Side-chain swaps in an antibody Fv designed against XisI

The target was the XisI protein from Gammaproteobacteria: MQHIEQYLMSCRELTAFCSQNGWIDKDTLCYEILEENDHHVIAFVQFDEIIMEGSGRIAGRIPCQGRLCLTLDRFGQVSRAELL

The starting binder was an antibody Fv with these heavy and light variable domains: VH: EVQLLESGGGLVQPGGSLRLSCAASGFTFSSHAMSWVRQAPGKGLEWVSSILKSGSSTYYADSVKGRFTISRDNSKNTLYLQMNSLRAEDTAVYYCARRPNISIGSNRGRPVWGQGTTVTVSS VL: QAVLTQPASLSASPGASASLTCTLRSGISVGDYIMYWYQQKPGSPPQYLLRYYSDSNKQQGSGVPSRFSGSKDASANAGILLISGLQSEDEADYYCMIRLSIVLVFGGGTKLTVL

Computed backbone of the complex, before any changes:
Amino acid sequence: MQHIEQYLMSCRELTAFCSQNGWIDKDTLCYEILEENDHHVIAFVQFDEIIMEGSGRIAGRIPCQGRLCLTLDRFGQVSRAELL
Amino acid sequence: EVQLLESGGGLVQPGGSLRLSCAASGFTFSSHAMSWVRQAPGKGLEWVSSILKSGSSTYYADSVKGRFTISRDNSKNTLYLQMNSLRAEDTAVYYCARRPNISIGSNRGRPVWGQGTTVTVSS
Amino acid sequence: QAVLTQPASLSASPGASASLTCTLRSGISVGDYIMYWYQQKPGSPPQYLLRYYSDSNKQQGSGVPSRFSGSKDASANAGILLISGLQSEDEADYYCMIRLSIVLVFGGGTKLTVL
């Protein structure tokens, strides 16, 4: 399942867990597997959202979290993600 | 068997320095975020620092920021904590911890703690 | 204000149940976080007991008896560790923990005494 981390690092679904404009600090991304079988993985994901001012300055950071259901194909690769 | 073994604790005067080491075995060290957690005598658990698997992303509790530096050598499966400008309130048992359930698989996500190494800061 | 608050002590009789609470401060909701629980006996490092997000998303630690269970009380904004059928070996310190992104936040611990 090492490809789960790679999927999450590029996963656009994470922006739905942001409270603002969705600027994700990928260096803070971490996850835990809540459930797994041959068909899906439920991941609990956490990261910092970077809050940007109109000037481009960083105004702050918000910790974000959420759950994703990652559907696995027959080769164990992530084929899609759903918000939970 | 997953194991973490801390070393480098000892008695040091205020303002002194120590370097803690944590030797890891039984898992792919380079794939895991790591933390230092301490416990002062008779007190609870306190998070000190975390480092992500690449080694370039590091985080510190406010109480140690600017004085402590976490690092790792993935080729040696070793986590470090450089402690400078030590104070009496840094006296504690220091635990090396693999972060709970941070893994690419449920079998690798179990929390693992070392036995601890004791740091005493005293005149 | 502390992020996680635990009562300092709790006493219960052998065979009874103990309900250990871990309350989050105002502004963060227990429903949004995985609650981790650790047991610590004198002279030993903490031992992982379990984690609880919801009844459908929870994990018992390896070798941890089923009489240990987790839950949440949303109205109290608290995670709960329930220990049923208390035994003398359950006398220990119990810590809750959550992750705020990369930061680990611990409660102050509860000393459980089995009388």

The site lay mainly on target strands, where hydrophobic Leu34 and Phe44 sat among polar Glu32, Gln46, Asp48, Gln65 and Arg67. The binder's light chain covered these strands, mostly through its CDR loops, while its heavy chain reached target Glu5 and Thr28 in neighbouring helices. Binder residues are labelled heavy or light and numbered sequentially along each chain, without an antibody numbering scheme.

All structures and outcomes here were computed predictions, untested by experiment. Each mutant was built on and compared with the template, meaning the best design up to that point.

The first mutant combined heavy I104V and G105M in CDR-H3, where neither original residue had a steady contact with the target. Its predicted interface was worse than the template's. No reliable bound structure emerged, so contacts could not explain the result, although replacing a glycine can restrict the shapes open to a loop.

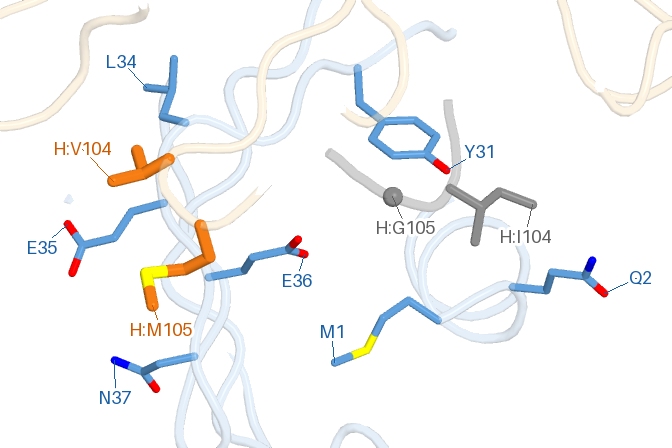
Heavy I104V and G105M overlaid on the template's pose near target Tyr31, Leu34 and Glu36, with old side chains gray, new ones orange and target residues blue. Each close-up shows one of several predicted models, with close polar atoms joined by dashes; a bond that most other predictions lack is treated as absent in the text.

Heavy S103A was paired with light R99L. The CDR-H3 serine only grazed target Ile33, whereas the CDR-L3 arginine formed a salt bridge with target Glu32, hydrogen-bonded to Gln46 and lay against both. Predicted binding moved downward. The mutant could not be placed with confidence, but leucine may have been a poor match for those polar neighbours.

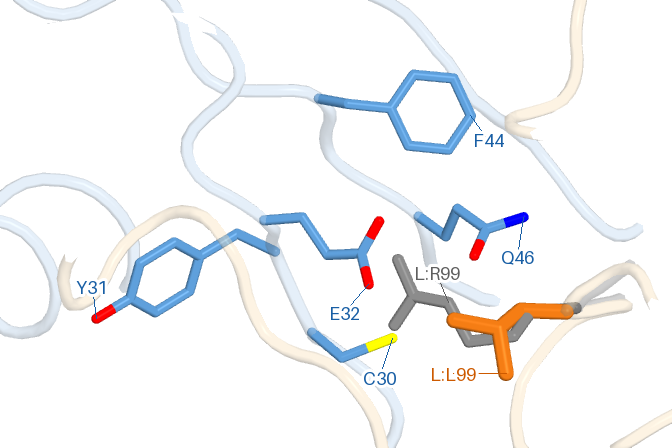
Light R99L overlaid on the template's pose near target Glu32, Phe44 and Gln46.

Heavy S103M changed the same serine, alongside light Y33L in CDR-L1, where the tyrosine rested against target Gln65 and hydrogen-bonded to it. Introducing the pair was predicted to lower binding. The new contacts were uncertain, though leucine's side chain could not have supplied that hydrogen bond.

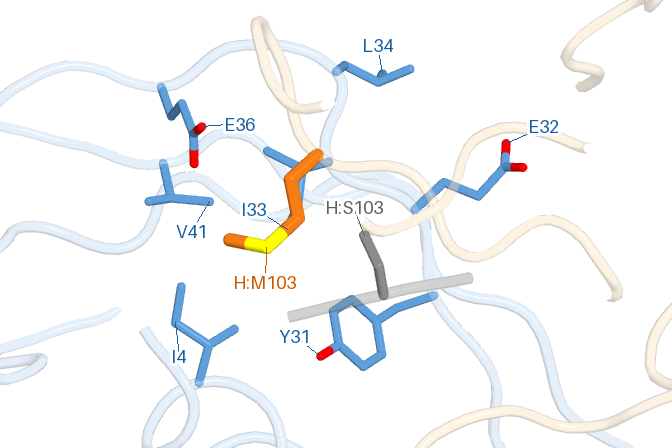
Heavy S103M overlaid on the template's pose near target Tyr31, Ile33 and Leu34.

Heavy N101H came with light D32I. The CDR-H3 asparagine brushed target Tyr31, Glu32 and Ile33, and the CDR-L1 aspartate leaned on target Gln65. With these swaps, modelled binding went down, and no dependable pose was found. A bulkier ring near the strand or a hydrophobic group beside the glutamine could have been responsible.

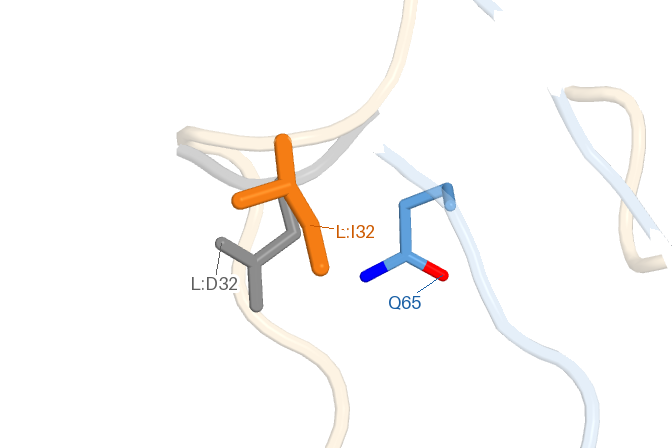
Light D32I overlaid on the template's pose beside target Gln65.

Light I34Y and S101V replaced a CDR-L1 isoleucine lying against target Glu32 and Phe44, and a CDR-L3 serine hydrogen-bonded to target Asp48. This mutant was predicted to bind worse. Its placement was unresolved, but tyrosine may have crowded the first position, and valine lacked the hydroxyl used at the second.

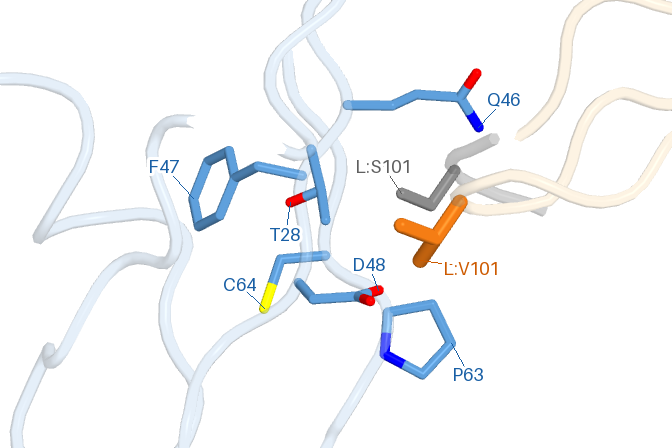
Light S101V overlaid on the template's pose near target Phe47, Asp48 and Pro63.

Light I34W and R99E altered two neighbours of target Glu32, the isoleucine that lay against it and the arginine that paired with its charge. In this binder, the swaps reduced predicted binding and left no trustworthy pose. Tryptophan's bulk and repulsion between two glutamates were both plausible causes.

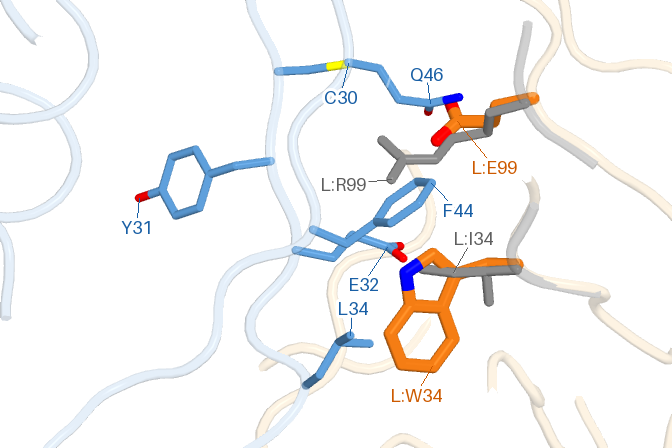
Light R99E and I34W overlaid on the template's pose near target Glu32, Phe44 and Gln46.

Light I34M and R99Y revisited those residues, which between them touched target Glu32, Phe44 and Gln46. The modelled interface was poorer than the template's, and its geometry was uncertain. Flexible methionine or a large tyrosine ring may have fitted badly, but their effects could not be separated.

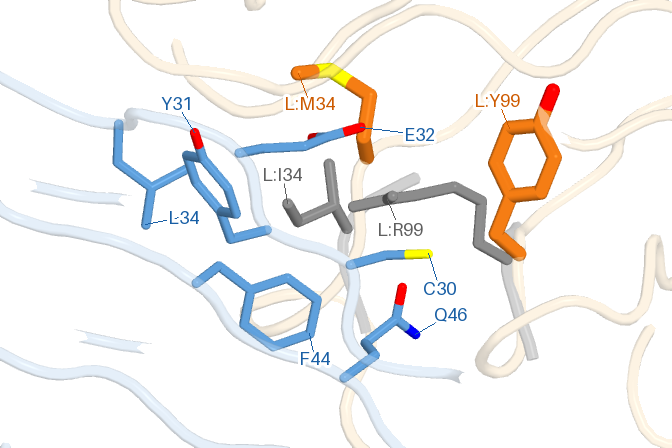
Light R99Y and I34M with target Glu32, Leu34, Phe44 and Gln46.

Heavy Y59Q replaced a CDR-H2 tyrosine resting on target Thr28, while heavy S106K changed a CDR-H3 serine with no lasting target contact. The predicted direction for binding was downward. Without a reliable structure, loss of the ring's broad packing surface was only a possible explanation.

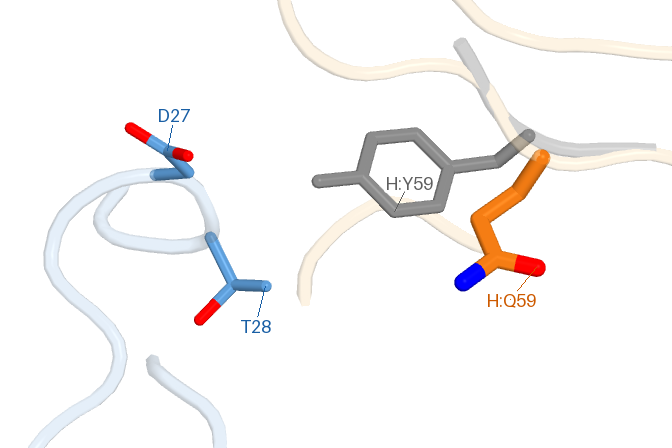
Heavy Y59Q overlaid on the template's pose near target Asp27 and Thr28.

Light Y33R and S101G exchanged the residues that hydrogen-bonded to target Gln65 and Asp48, respectively. Introducing them lowered computed binding, and the pose remained in doubt. Glycine removed a hydroxyl and may have loosened CDR-L3, while arginine may have substituted poorly for the aromatic ring.

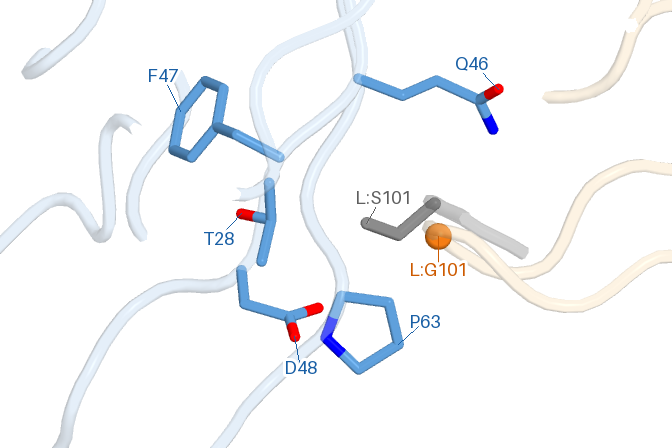
Light S101G overlaid on the template's pose near target Phe47, Asp48 and Pro63.

Light Y33L was next combined with light I102Y. The original tyrosine met target Gln65, and the CDR-L3 isoleucine sat against target Thr28. Here, expected binding went down, with no clear bound arrangement. The cost may have come from removing a ring at one position or forcing one into the other.

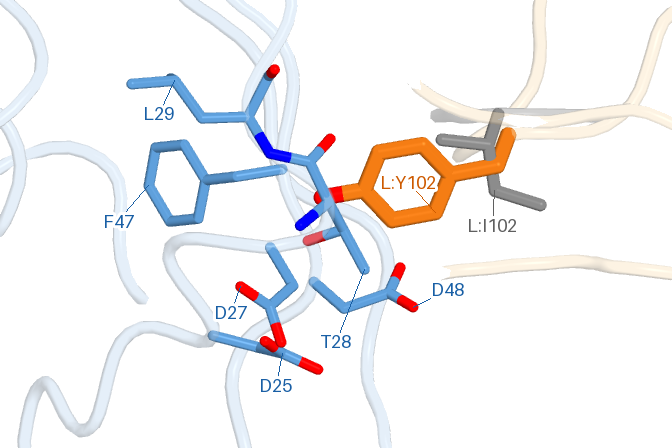
Light I102Y overlaid on the template's pose near target Asp27, Thr28 and Asp48.

Heavy K53Y and Y59L both fell in CDR-H2, where the lysine formed a salt bridge with target Glu5 and the tyrosine touched target Thr28. The mutant was expected to bind less well. Its contacts could not be assigned, but it may have disturbed both of the heavy chain's main footholds.

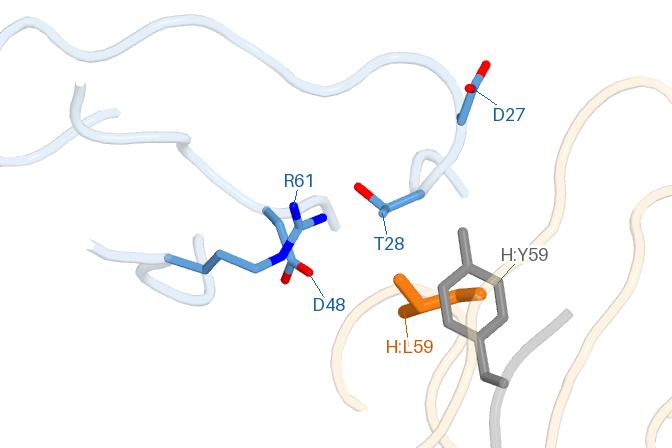
Heavy Y59L with target Asp27, Thr28, Asp48 and Arg61.

Light Y33N and Y53H replaced the tyrosine beside target Gln65 and a CDR-L2 tyrosine lying across target Phe44 and Arg67. In this Fv, the pair reduced modelled binding. No convincing pose resulted, and the smaller side chains perhaps covered too little of the strand surface.

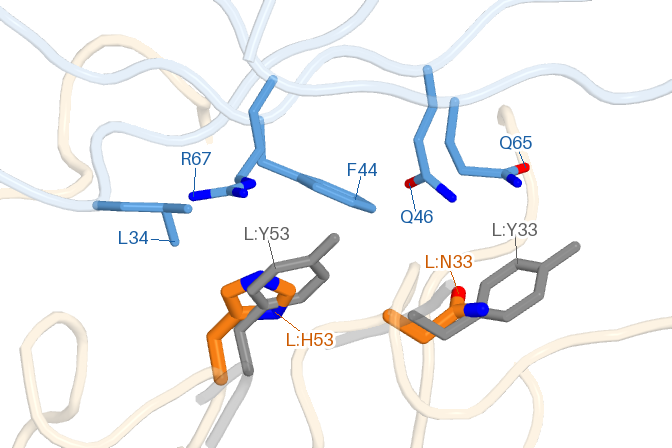
Light Y53H and Y33N overlaid on the template's pose near target Phe44, Gln65 and Arg67.

Light R51I accompanied light N57E. The framework arginine formed a salt bridge with target Glu32 and a hydrogen bond to the backbone of Ile33, while the CDR-L2 asparagine touched target Leu34. The predicted interface fell below the template's and could not be defined reliably. Trading a positive charge for a negative one near acidic target residues may have been unfavorable.

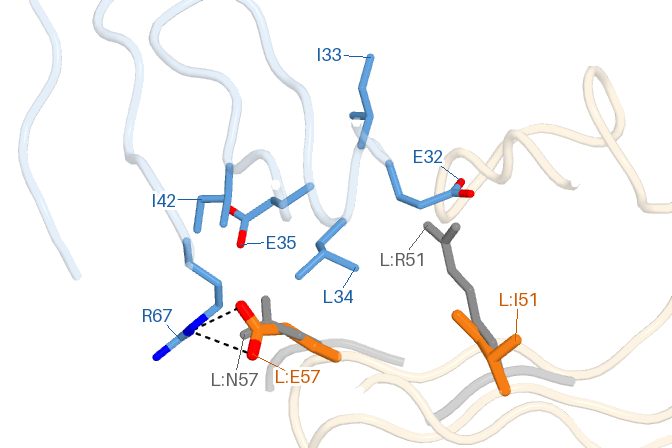
Light N57E and R51I with target Glu32, Ile33, Leu34 and Glu35.

Light R51V changed the same partner of target Glu32 and Ile33, together with heavy R108H at a CDR-H3 position without steady target contact. Predicted binding showed no clear shift, and the starting design remained the template. Neither new residue held a contact, but light Asn57 gained a hydrogen bond to the backbone of target Leu34. Light Arg51 thus appeared replaceable, which cast suspicion on N57E in the preceding mutant without isolating it.

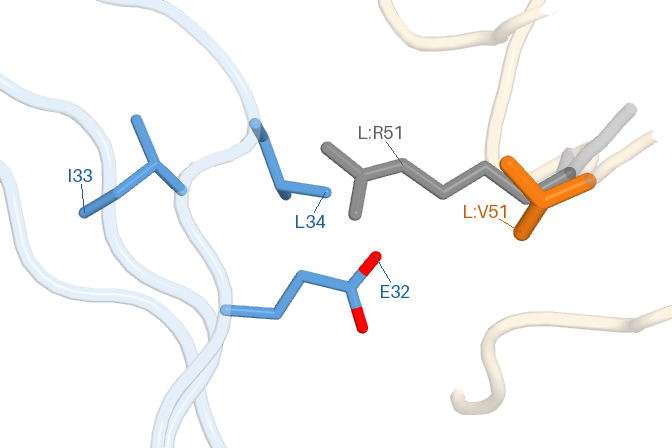
Light R51V with target Glu32, Ile33 and Leu34.

Heavy L52S was paired with light I34L. The CDR-H2 leucine had only a glancing contact with target Asp27, and the isoleucine lay against target Glu32 and Phe44. Introducing these swaps raised predicted binding greatly, and the mutant became the template.

Heavy Ser52 now sat against target Asp27 and hydrogen-bonded to it. Its neighbour, heavy Lys53, also settled against Asp27 and gained hydrogen bonds to the target backbone there and at Leu29. Light Leu34 kept the isoleucine's partners and added target Leu34. Some packing was lost, between heavy Tyr59 and target Thr28 and between light Arg99 and target Gln46. A small hydroxyl probably suited the aspartate and let CDR-H2 approach more closely, although the reshaped light-chain packing may also have contributed.

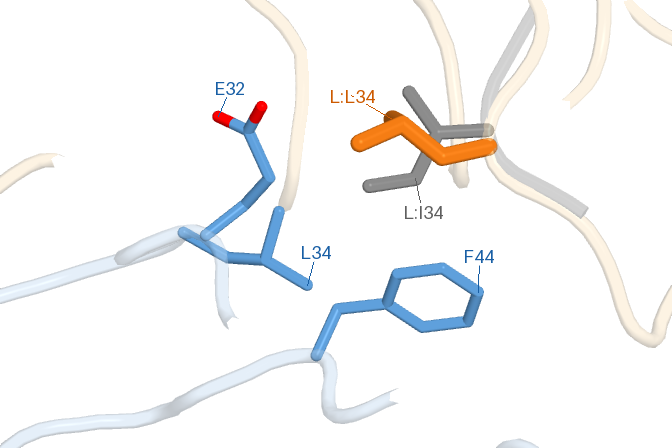
Light I34L with target Glu32, Leu34 and Phe44.

Light N57A and R99H followed. In the new template, the asparagine touched target Leu34 and hydrogen-bonded to Arg67, while the arginine had a salt bridge to target Glu32 and a hydrogen bond from its backbone to Gln46. With this pair, predicted binding went up, and both swaps were carried forward.

Light Ala57 still touched target Leu34, and light His99 kept the backbone bond. Heavy Arg99 gained a salt bridge to target Glu32, heavy Ile104 a backbone bond with target Ile33, and heavy Tyr59 packing against target Asp48. Contacts lapsed between heavy Pro100 and target Glu32, light Leu34 and target Leu34, and light Arg51 and target Ile33. Shortening light residue 99 may have let the heavy-chain arginine take over the glutamate, illustrating how a lost salt bridge can be replaced from another loop.

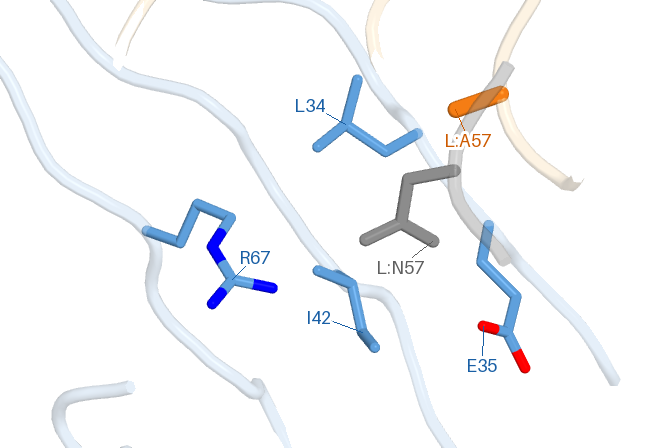
Light N57A with target Leu34, Glu35, Ile42 and Arg67.

Heavy I102S in CDR-H3 was combined with light H99N. Both old residues hydrogen-bonded through their backbones, the isoleucine to target Tyr31 and the histidine to target Gln46. This mutant was predicted to bind better and became the template. Heavy Ser102 paired with the backbones of both target Tyr31 and Ile33, and light Asn99 preserved the bond to Gln46, while light Arg51 lost its salt bridge to target Glu32. Smaller side chains may have eased the loops against the strands, though neither swap was tested alone.

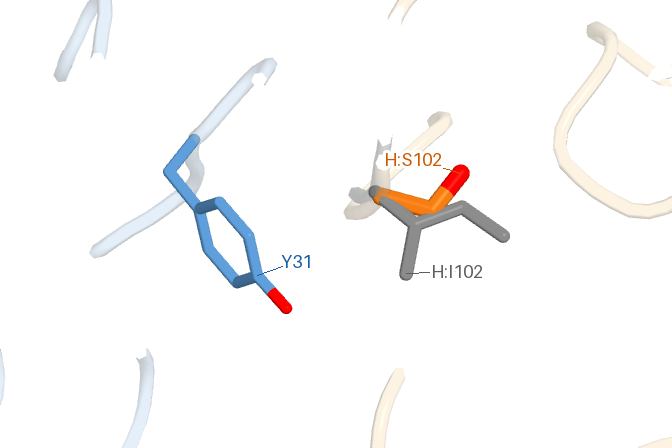
Heavy I102S beside target Tyr31.

That mutant was the best overall, with far better predicted binding than the start and a confidently modelled interface. It carried heavy L52S and I102S with light I34L, N57A and R99N: VH: EVQLLESGGGLVQPGGSLRLSCAASGFTFSSHAMSWVRQAPGKGLEWVSSISKSGSSTYYADSVKGRFTISRDNSKNTLYLQMNSLRAEDTAVYYCARRPNSSIGSNRGRPVWGQGTTVTVSS VL: QAVLTQPASLSASPGASASLTCTLRSGISVGDYLMYWYQQKPGSPPQYLLRYYSDSAKQQGSGVPSRFSGSKDASANAGILLISGLQSEDEADYYCMINLSIVLVFGGGTKLTVL

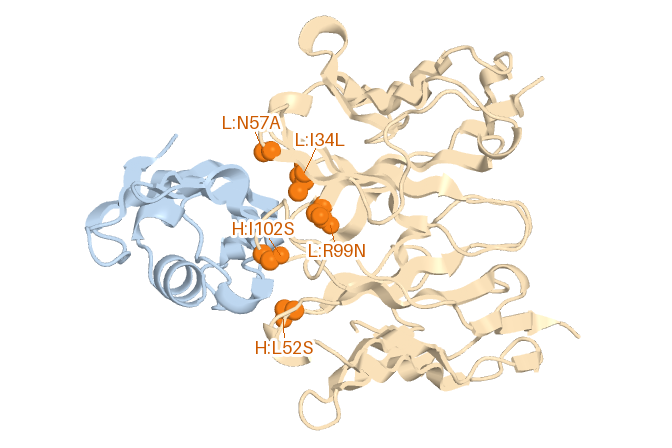
The whole final complex, with the target pale blue, the binder pale orange and side chains that differ from the start shown as orange spheres.

Taken together, the predictions favored small polar residues where the heavy chain approached the target. Heavy Ser52, Ser54 and Ser56 surrounded target Asp27 with hydrogen bonds, supported by heavy Lys53, while heavy Tyr59 engaged target Asp48 and Arg61. In CDR-H3, heavy Ser102 and Ile104 paired backbone to backbone with the target strand at Tyr31 and Ile33, and heavy Arg99 supplied a positive partner for target Glu32.

On the light chain, the predictions favored leucine at 34, tyrosine at 53 and alanine at 57 over the hydrophobic patch of target Leu34 and Phe44. They also favored light Tyr33 against target Gln65, a compact polar residue at light 99 beside target Gln46, and light Ser101 for target Asp48. Because swaps came in pairs, the cautions were tentative: avoid large aromatics at light 34 or 102, acids at light 57 or 99, leucine or tyrosine at light 99, and removal of the interface tyrosines or the hydroxyl of light Ser101.